Biochemist: The target is a DUF2249 domain-containing protein from Actinomycetes: MSTHEQIPLTETKQHACGCGCSDEGVPTLDARVIPHAIRHATVFGAFAAIPAGGSMDLIAPHNPLPLLAQLQDQFGAIDIAYLEEGPEKWTLRLTRSA

The starting nanobody, numbered sequentially along its chain, is: QVQLQESGGGLVQAGGSLRLSCAASGRTASLLLMGWFRQAPGKEREFVATIDLLTGRTYYTDSVKGRFTISRDNAKNTVYLQMNSLKPDDTAVYYCAASNRLTRRFYDPNIYNYWGQGTQVTVSS

How does it sit?

Structural biologist: Every structure and binding effect here is a computer prediction, not a measurement. The binder's CDR3 runs along a target strand, with backbone hydrogen bonds from Leu102 to target Ile80 and from Asn100 to target Tyr82. In CDR1, Leu32 rests against those same target residues, while Arg27 and Ser30 reach target Glu85. Leu54 in CDR2 lies on a target helix, against Leu65, Leu68, Ala69 and Gln72.

Biochemist: What does swapping binder Ser30 to Ile do to affinity?

Structural biologist: Predicted affinity holds steady, so Ser30 stays. Ile gives up the hydrogen bond to target Glu85 but extends its packing to Trp90, perhaps an even trade. Binder Leu54 also slips off target Gln72.

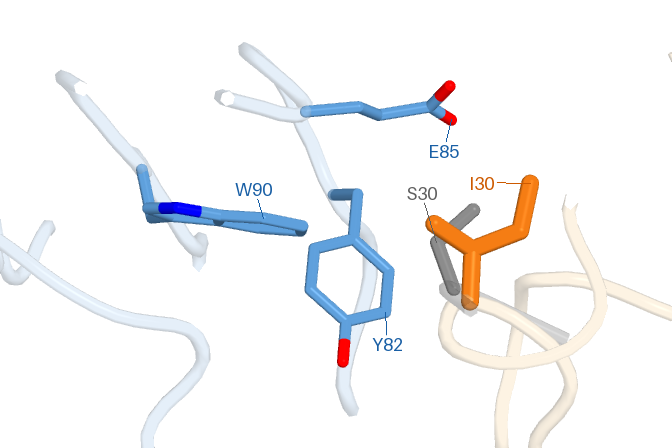
Ser30 to Ile by target Tyr82, Glu85 and Trp90, with the old side chain gray, the new orange and target residues blue. Each close-up shows one of several predicted models, with close polar atoms joined by dashes; some don't hold up in repeat predictions, and the text doesn't count them.

Biochemist: Will Arg104 to Gln, in CDR3, engage the target more strongly?

Structural biologist: No, about as strongly in the model, and it isn't kept. Both residues pack against target Ala77 and bond to Asp79 through the backbone, so the charge seems dispensable. Binder Asp52 gains a hydrogen bond to target Gln72.

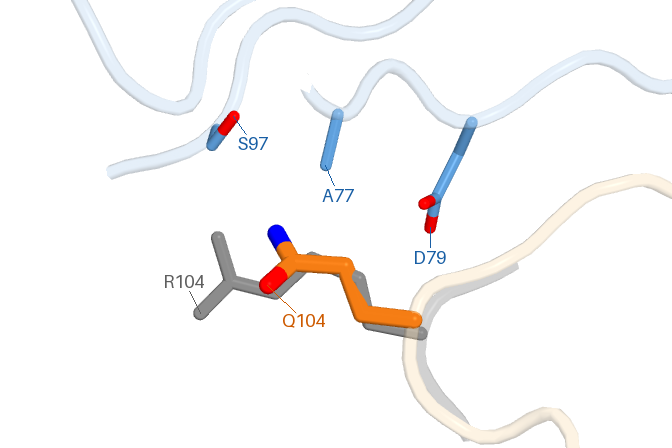
Arg104 to Gln near target Ala77, Asp79 and Ser97.

Biochemist: Is Thr55 to Ser, in CDR2, better, worse or the same?

Structural biologist: Better, as predicted binding goes, and it becomes the current lead. Either residue only grazes target Gln72, which now bonds to binder Asp52 and leaves Leu54. That bond also appeared in the previous trial without a gain, so the contacts don't fully explain this.

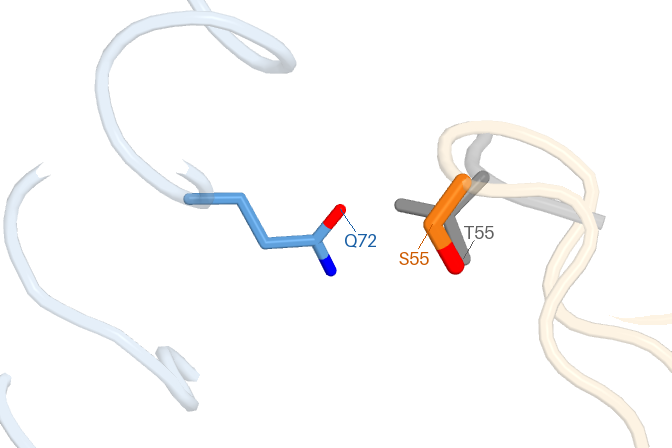
Thr55 to Ser beside target Gln72.

Biochemist: Would Asp52 to Arg with Asn100 to Asp tighten or loosen the grip?

Structural biologist: Loosen it greatly, by prediction. Arg52 loses the bond to target Gln72, and Asp100 puts a negative charge beside target Glu85, where Asn made a hydrogen bond. Either could be costly.

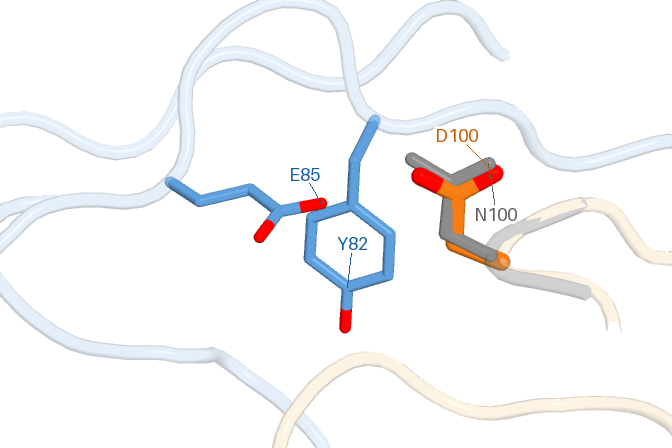
Asn100 to Asp near target Tyr82 and Glu85.

Biochemist: What do Ser30 to Ile and Leu102 to Met do together?

Structural biologist: They raise predicted affinity, and both join the current lead. Ile30 again trades its hydrogen bond for contact with target Trp90, while Met102 keeps Leu's backbone bond and packing with target Ile80. Ile30 alone was neutral earlier, but Met102 has no solo trial, so the credit goes to the pair.

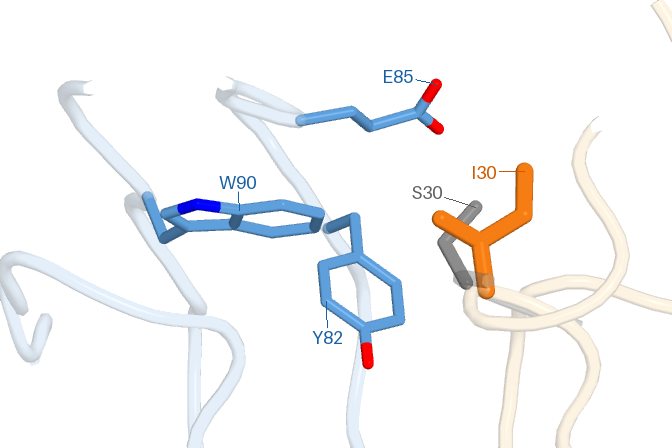
Ser30 to Ile among target Tyr82, Glu85 and Trp90.

Biochemist: Will Asp52 to Leu engage the target more strongly?

Structural biologist: No, less strongly in the model. Leu's side chain cannot hydrogen bond to target Gln72 and only brushes it. Binder Met102 picks up target Gln72 and Ile78, apparently without compensating.

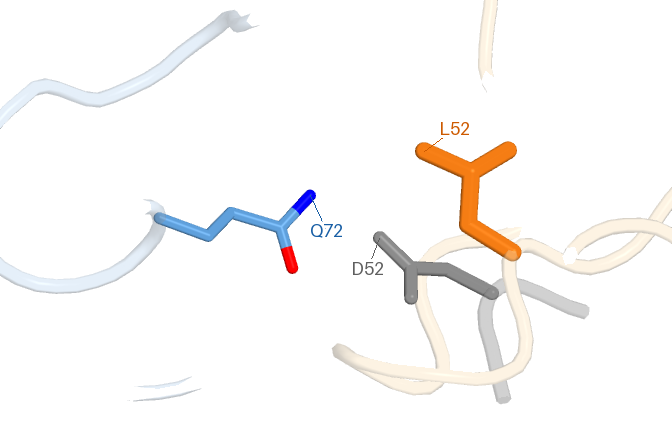
Asp52 to Leu beside target Gln72.

Biochemist: How does Leu54 to Met compare with the current lead?

Structural biologist: Its predicted binding is far worse. Met keeps target Leu68 and Gln72 and reaches Leu65 and Ile80, but leaves Ala69. Both residues are hydrophobic, so I infer that Leu's branched shape suits this helix. The contacts alone don't explain so large a drop.

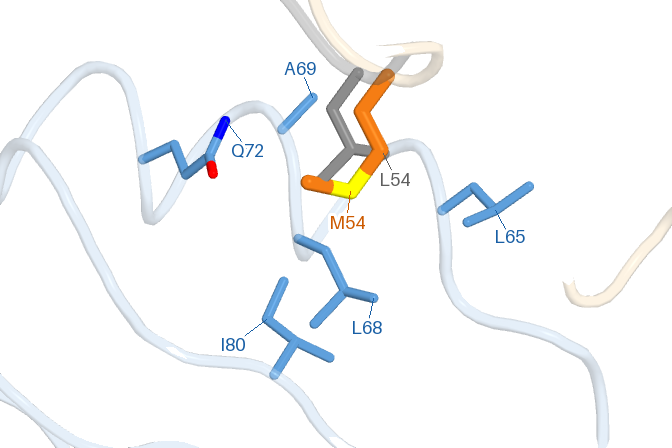
Leu54 to Met among target Leu65, Leu68, Ala69, Gln72 and Ile80.

Biochemist: Would Ala29 to Leu, in CDR1, plus Asp52 to Leu tighten the grip?

Structural biologist: They should loosen it sharply, the model says. Leu52 again forfeits the bond to target Gln72, while Leu29 keeps the backbone bond to target Asn63. The drop exceeds that of Leu52 alone, suggesting Leu29 adds a cost the contacts don't reveal.

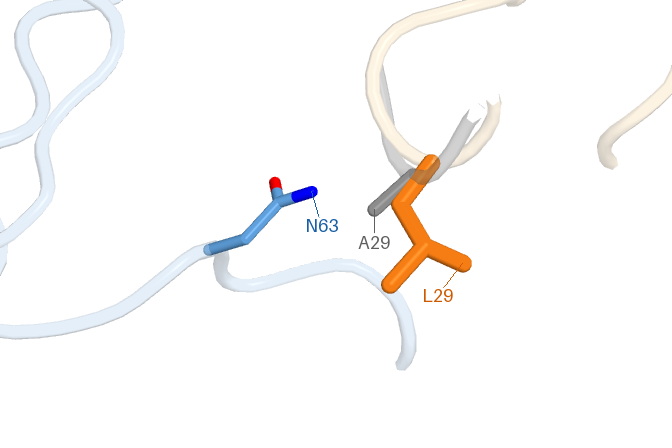
Ala29 to Leu beside target Asn63.

Biochemist: What does Arg27 to Tyr with Leu54 to Gly do to affinity?

Structural biologist: It lowers predicted affinity greatly, and the binder has no reliable placement. Tyr cannot form Arg27's salt bridge with target Glu85, and Gly removes the side chain that covered the target helix. Either loss might contribute.

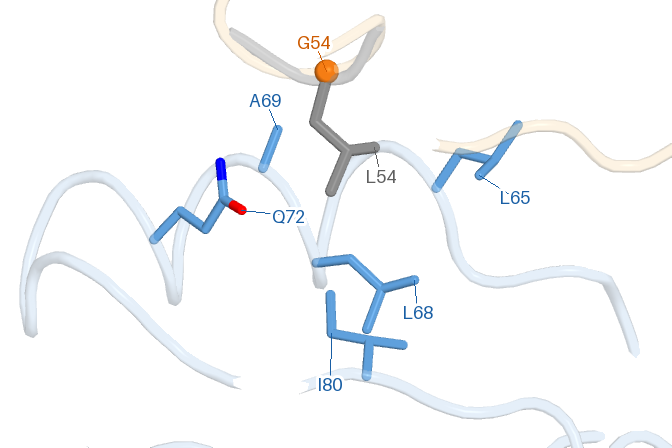
Leu54 to Gly, laid onto the earlier pose, near target Leu65, Leu68, Ala69 and Gln72.

Biochemist: Will Ala29 to Ser with Leu32 to Arg bind more strongly?

Structural biologist: No, far less strongly by prediction, and the pose is uncertain. Ala29 bonded to target Asn63 through its backbone, which Ser could also do. Leu32 lay against target Ile80 and Tyr82, so I suspect a charge is unwelcome on that greasy patch, though neither swap is isolated.

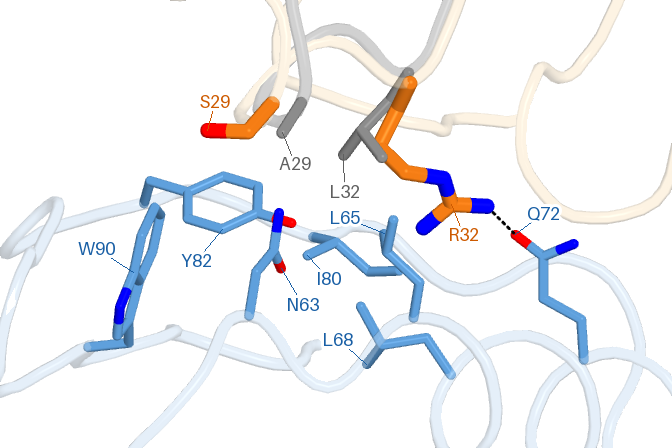
Leu32 to Arg and Ala29 to Ser near target Asn63, Ile80 and Tyr82.

Biochemist: Is Asp52 to Ala better, worse or the same?

Structural biologist: Worse, in the prediction. Ala makes no lasting target contact. Small and large nonpolar replacements both lose the bond to target Gln72, which suggests that polar partnership matters.

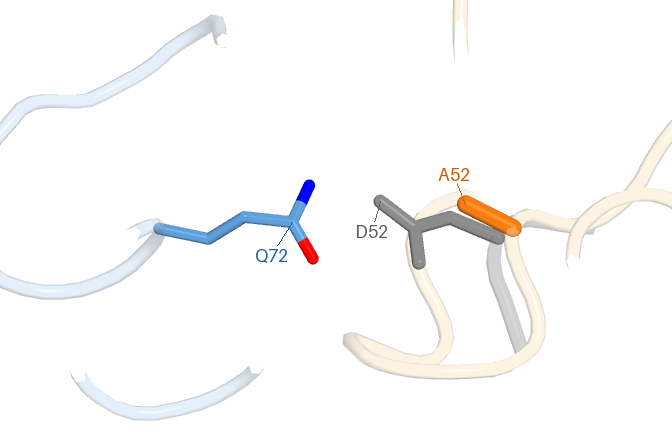
Asp52 to Ala beside target Gln72.

Biochemist: Would Leu54 to Gln with Ser55 to Gly tighten or loosen things?

Structural biologist: The modelled grip loosens greatly. Gln54 packs only on target Leu65, abandoning Leu68, Ala69 and Gln72, which Gly55 does little to replace. A polar amide probably suits this surface poorly, though Gly may also make the loop floppier.

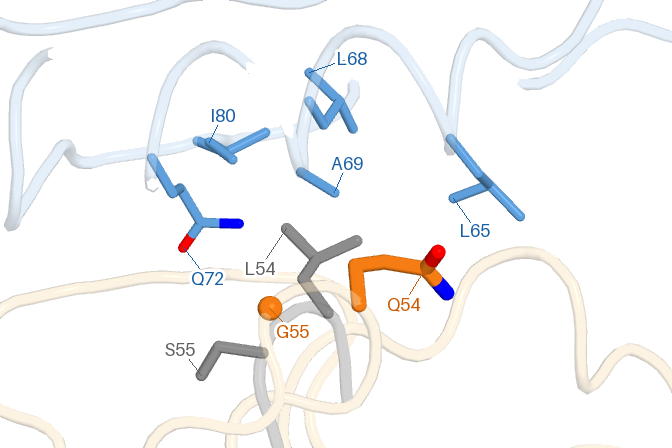
Leu54 to Gln and Ser55 to Gly by target Leu65, Leu68, Ala69 and Gln72.

Biochemist: What does Arg27 to Pro do to affinity?

Structural biologist: Nothing meaningful in the prediction, and Arg27 stays. Pro loses both the salt bridge and the hydrogen bond to target Glu85, so those seem to contribute little. That points suspicion toward Gly54 in the earlier pair, although Tyr27 could behave differently.

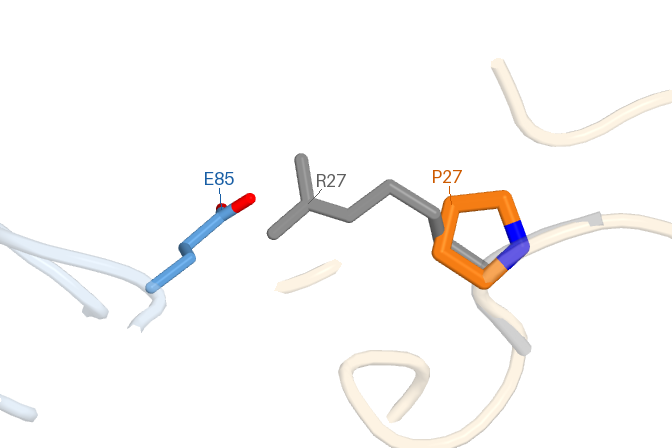
Arg27 to Pro beside target Glu85.

Biochemist: Will Asn100 to Ser with Arg101 to Asp engage more strongly?

Structural biologist: No, much less strongly in the model, which finds no trustworthy pose. Asn100 bonded to target Glu85, and Arg101 packed on target Ala81. An Asp might be repelled by this strand's Asp79, but the swaps can't be separated.

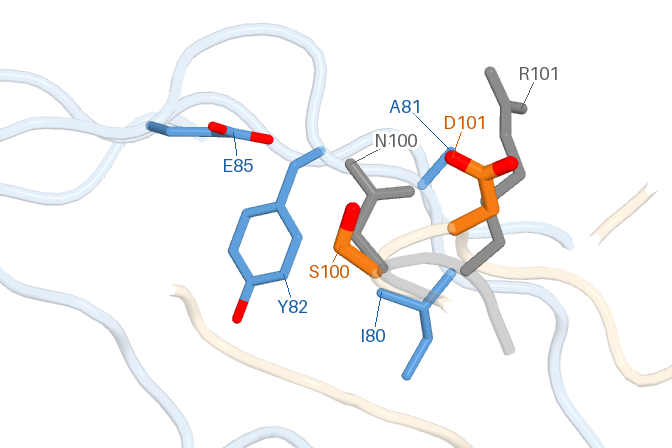
Asn100 to Ser and Arg101 to Asp, laid onto the earlier pose, near target Ile80, Ala81, Tyr82 and Glu85.

Biochemist: How does Thr103 to Tyr with Arg104 to Asn compare?

Structural biologist: Far worse for predicted binding. Tyr103 packs on target Asp79, which Thr only skimmed, while Asn104 loses target Ala77. Gln kept that contact, so Asn may be too short, or the bulky ring may displace the loop.

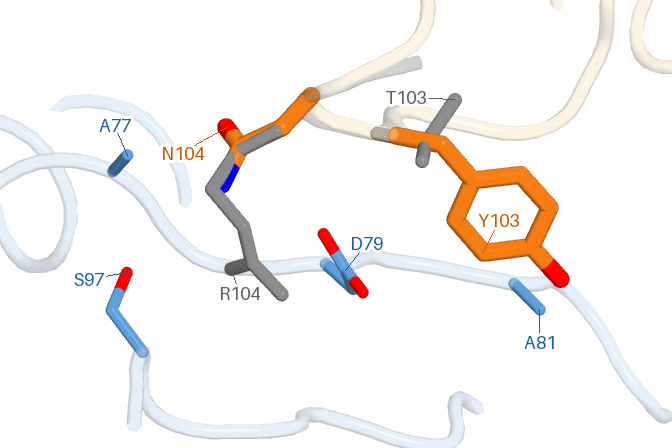
Thr103 to Tyr and Arg104 to Asn near target Ala77, Asp79 and Ala81.

Biochemist: Would Ser55 to Thr with Arg101 to Lys tighten the grip?

Structural biologist: They are predicted to loosen it greatly. Thr55 undoes an earlier gain, though it still grazes target Gln72. Lys101 keeps the charge but only brushes target Ile80 and Ala81, where Arg packed on Ala81. Both may contribute.

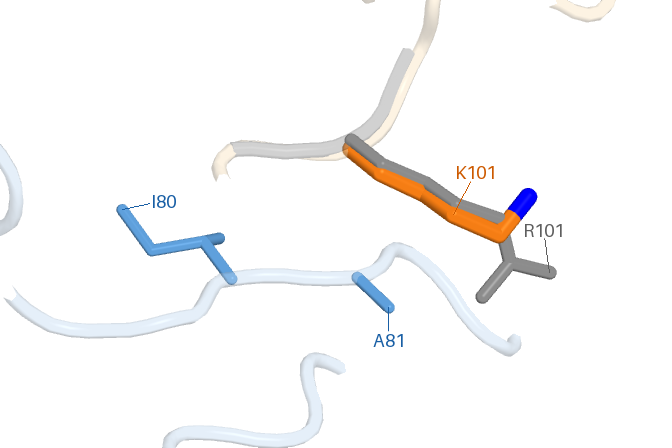
Arg101 to Lys near target Ile80 and Ala81.

Biochemist: What do Ala29 to Glu and Asn100 to Thr do to affinity?

Structural biologist: They raise it in the prediction, and both enter the current lead. Glu29 keeps the backbone bond to target Asn63. Thr100 drops the bond to target Glu85 and lightly touches Ile80 and Tyr82. Binder Leu54 regains target Leu65, while Ile30 leaves target Tyr82. The binder may settle better on the helix, but neither swap can take the credit alone.

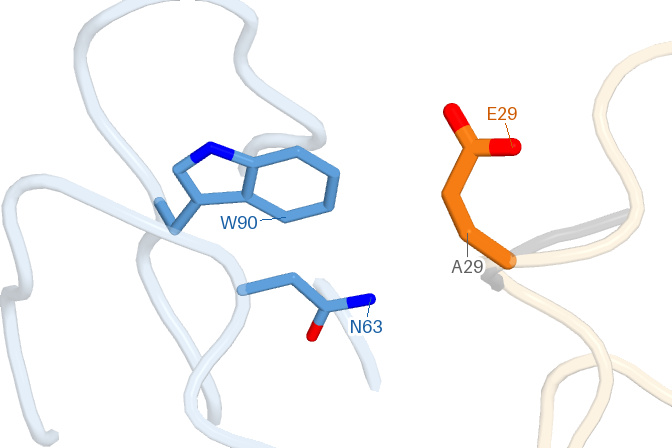
Ala29 to Glu near target Asn63 and Trp90.

Biochemist: Will Arg101 to Gly engage the target more strongly?

Structural biologist: No, less strongly by prediction. Here Arg lightly touches target Asp79, Ile80 and Ala81, whereas Gly grazes only Ile80. Losing those contacts, or loosening CDR3, could explain it.

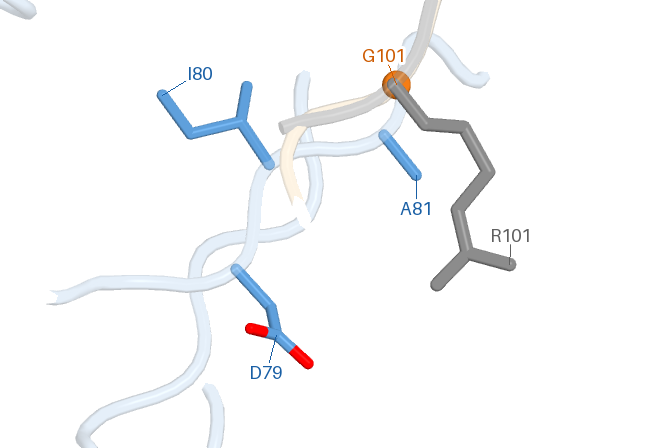
Arg101 to Gly near target Asp79, Ile80 and Ala81.

Biochemist: Which design is best overall?

Structural biologist: The one carrying Glu29, Ile30, Ser55, Thr100 and Met102. Its predicted binding is far better than the starting design's, and its interface is confidently modelled: QVQLQESGGGLVQAGGSLRLSCAASGRTEILLLMGWFRQAPGKEREFVATIDLLSGRTYYTDSVKGRFTISRDNAKNTVYLQMNSLKPDDTAVYYCAASTRMTRRFYDPNIYNYWGQGTQVTVSS

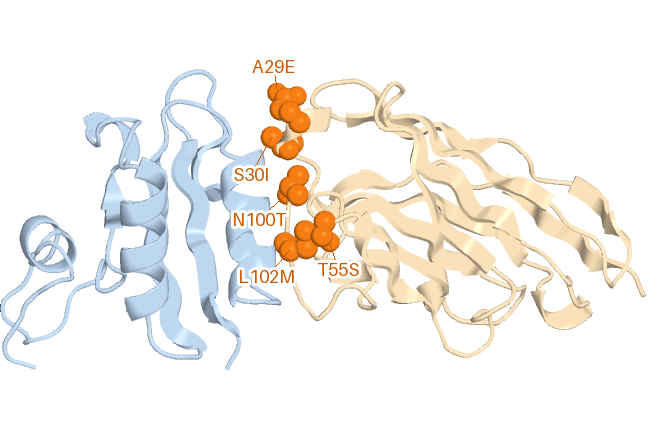
The final complex, with the target pale blue, the binder pale orange and the changed side chains as orange spheres.

Biochemist: So what does this target want from a binder?

Structural biologist: The predictions favor hydrophobic packing supported by well-placed hydrogen bonds. On the target helix, they favor branched Leu at binder position 54, Asp52 bonding to target Gln72, and small Ser at 55. Along the target strand, they favor nonpolar Leu32 and Met102 against Ile80, with Met102 also bonding through its backbone, plus Arg at 101 and a long side chain at 104 to reach target Ala77. Ile30 against target Trp90, Glu29 by target Asn63 and Thr100 belong to favored pairs, so their individual worth is uncertain. Arg27's salt bridge looks optional.

They disfavor replacing Leu54, even with Met, making position 52 nonpolar, or stripping Arg101 to Gly. More tentatively, since these came only in pairs, they argue against a charge at 32, Asp at 100 or 101 near the target's acidic residues, Leu at 29, and a bulky 103 beside a shortened 104.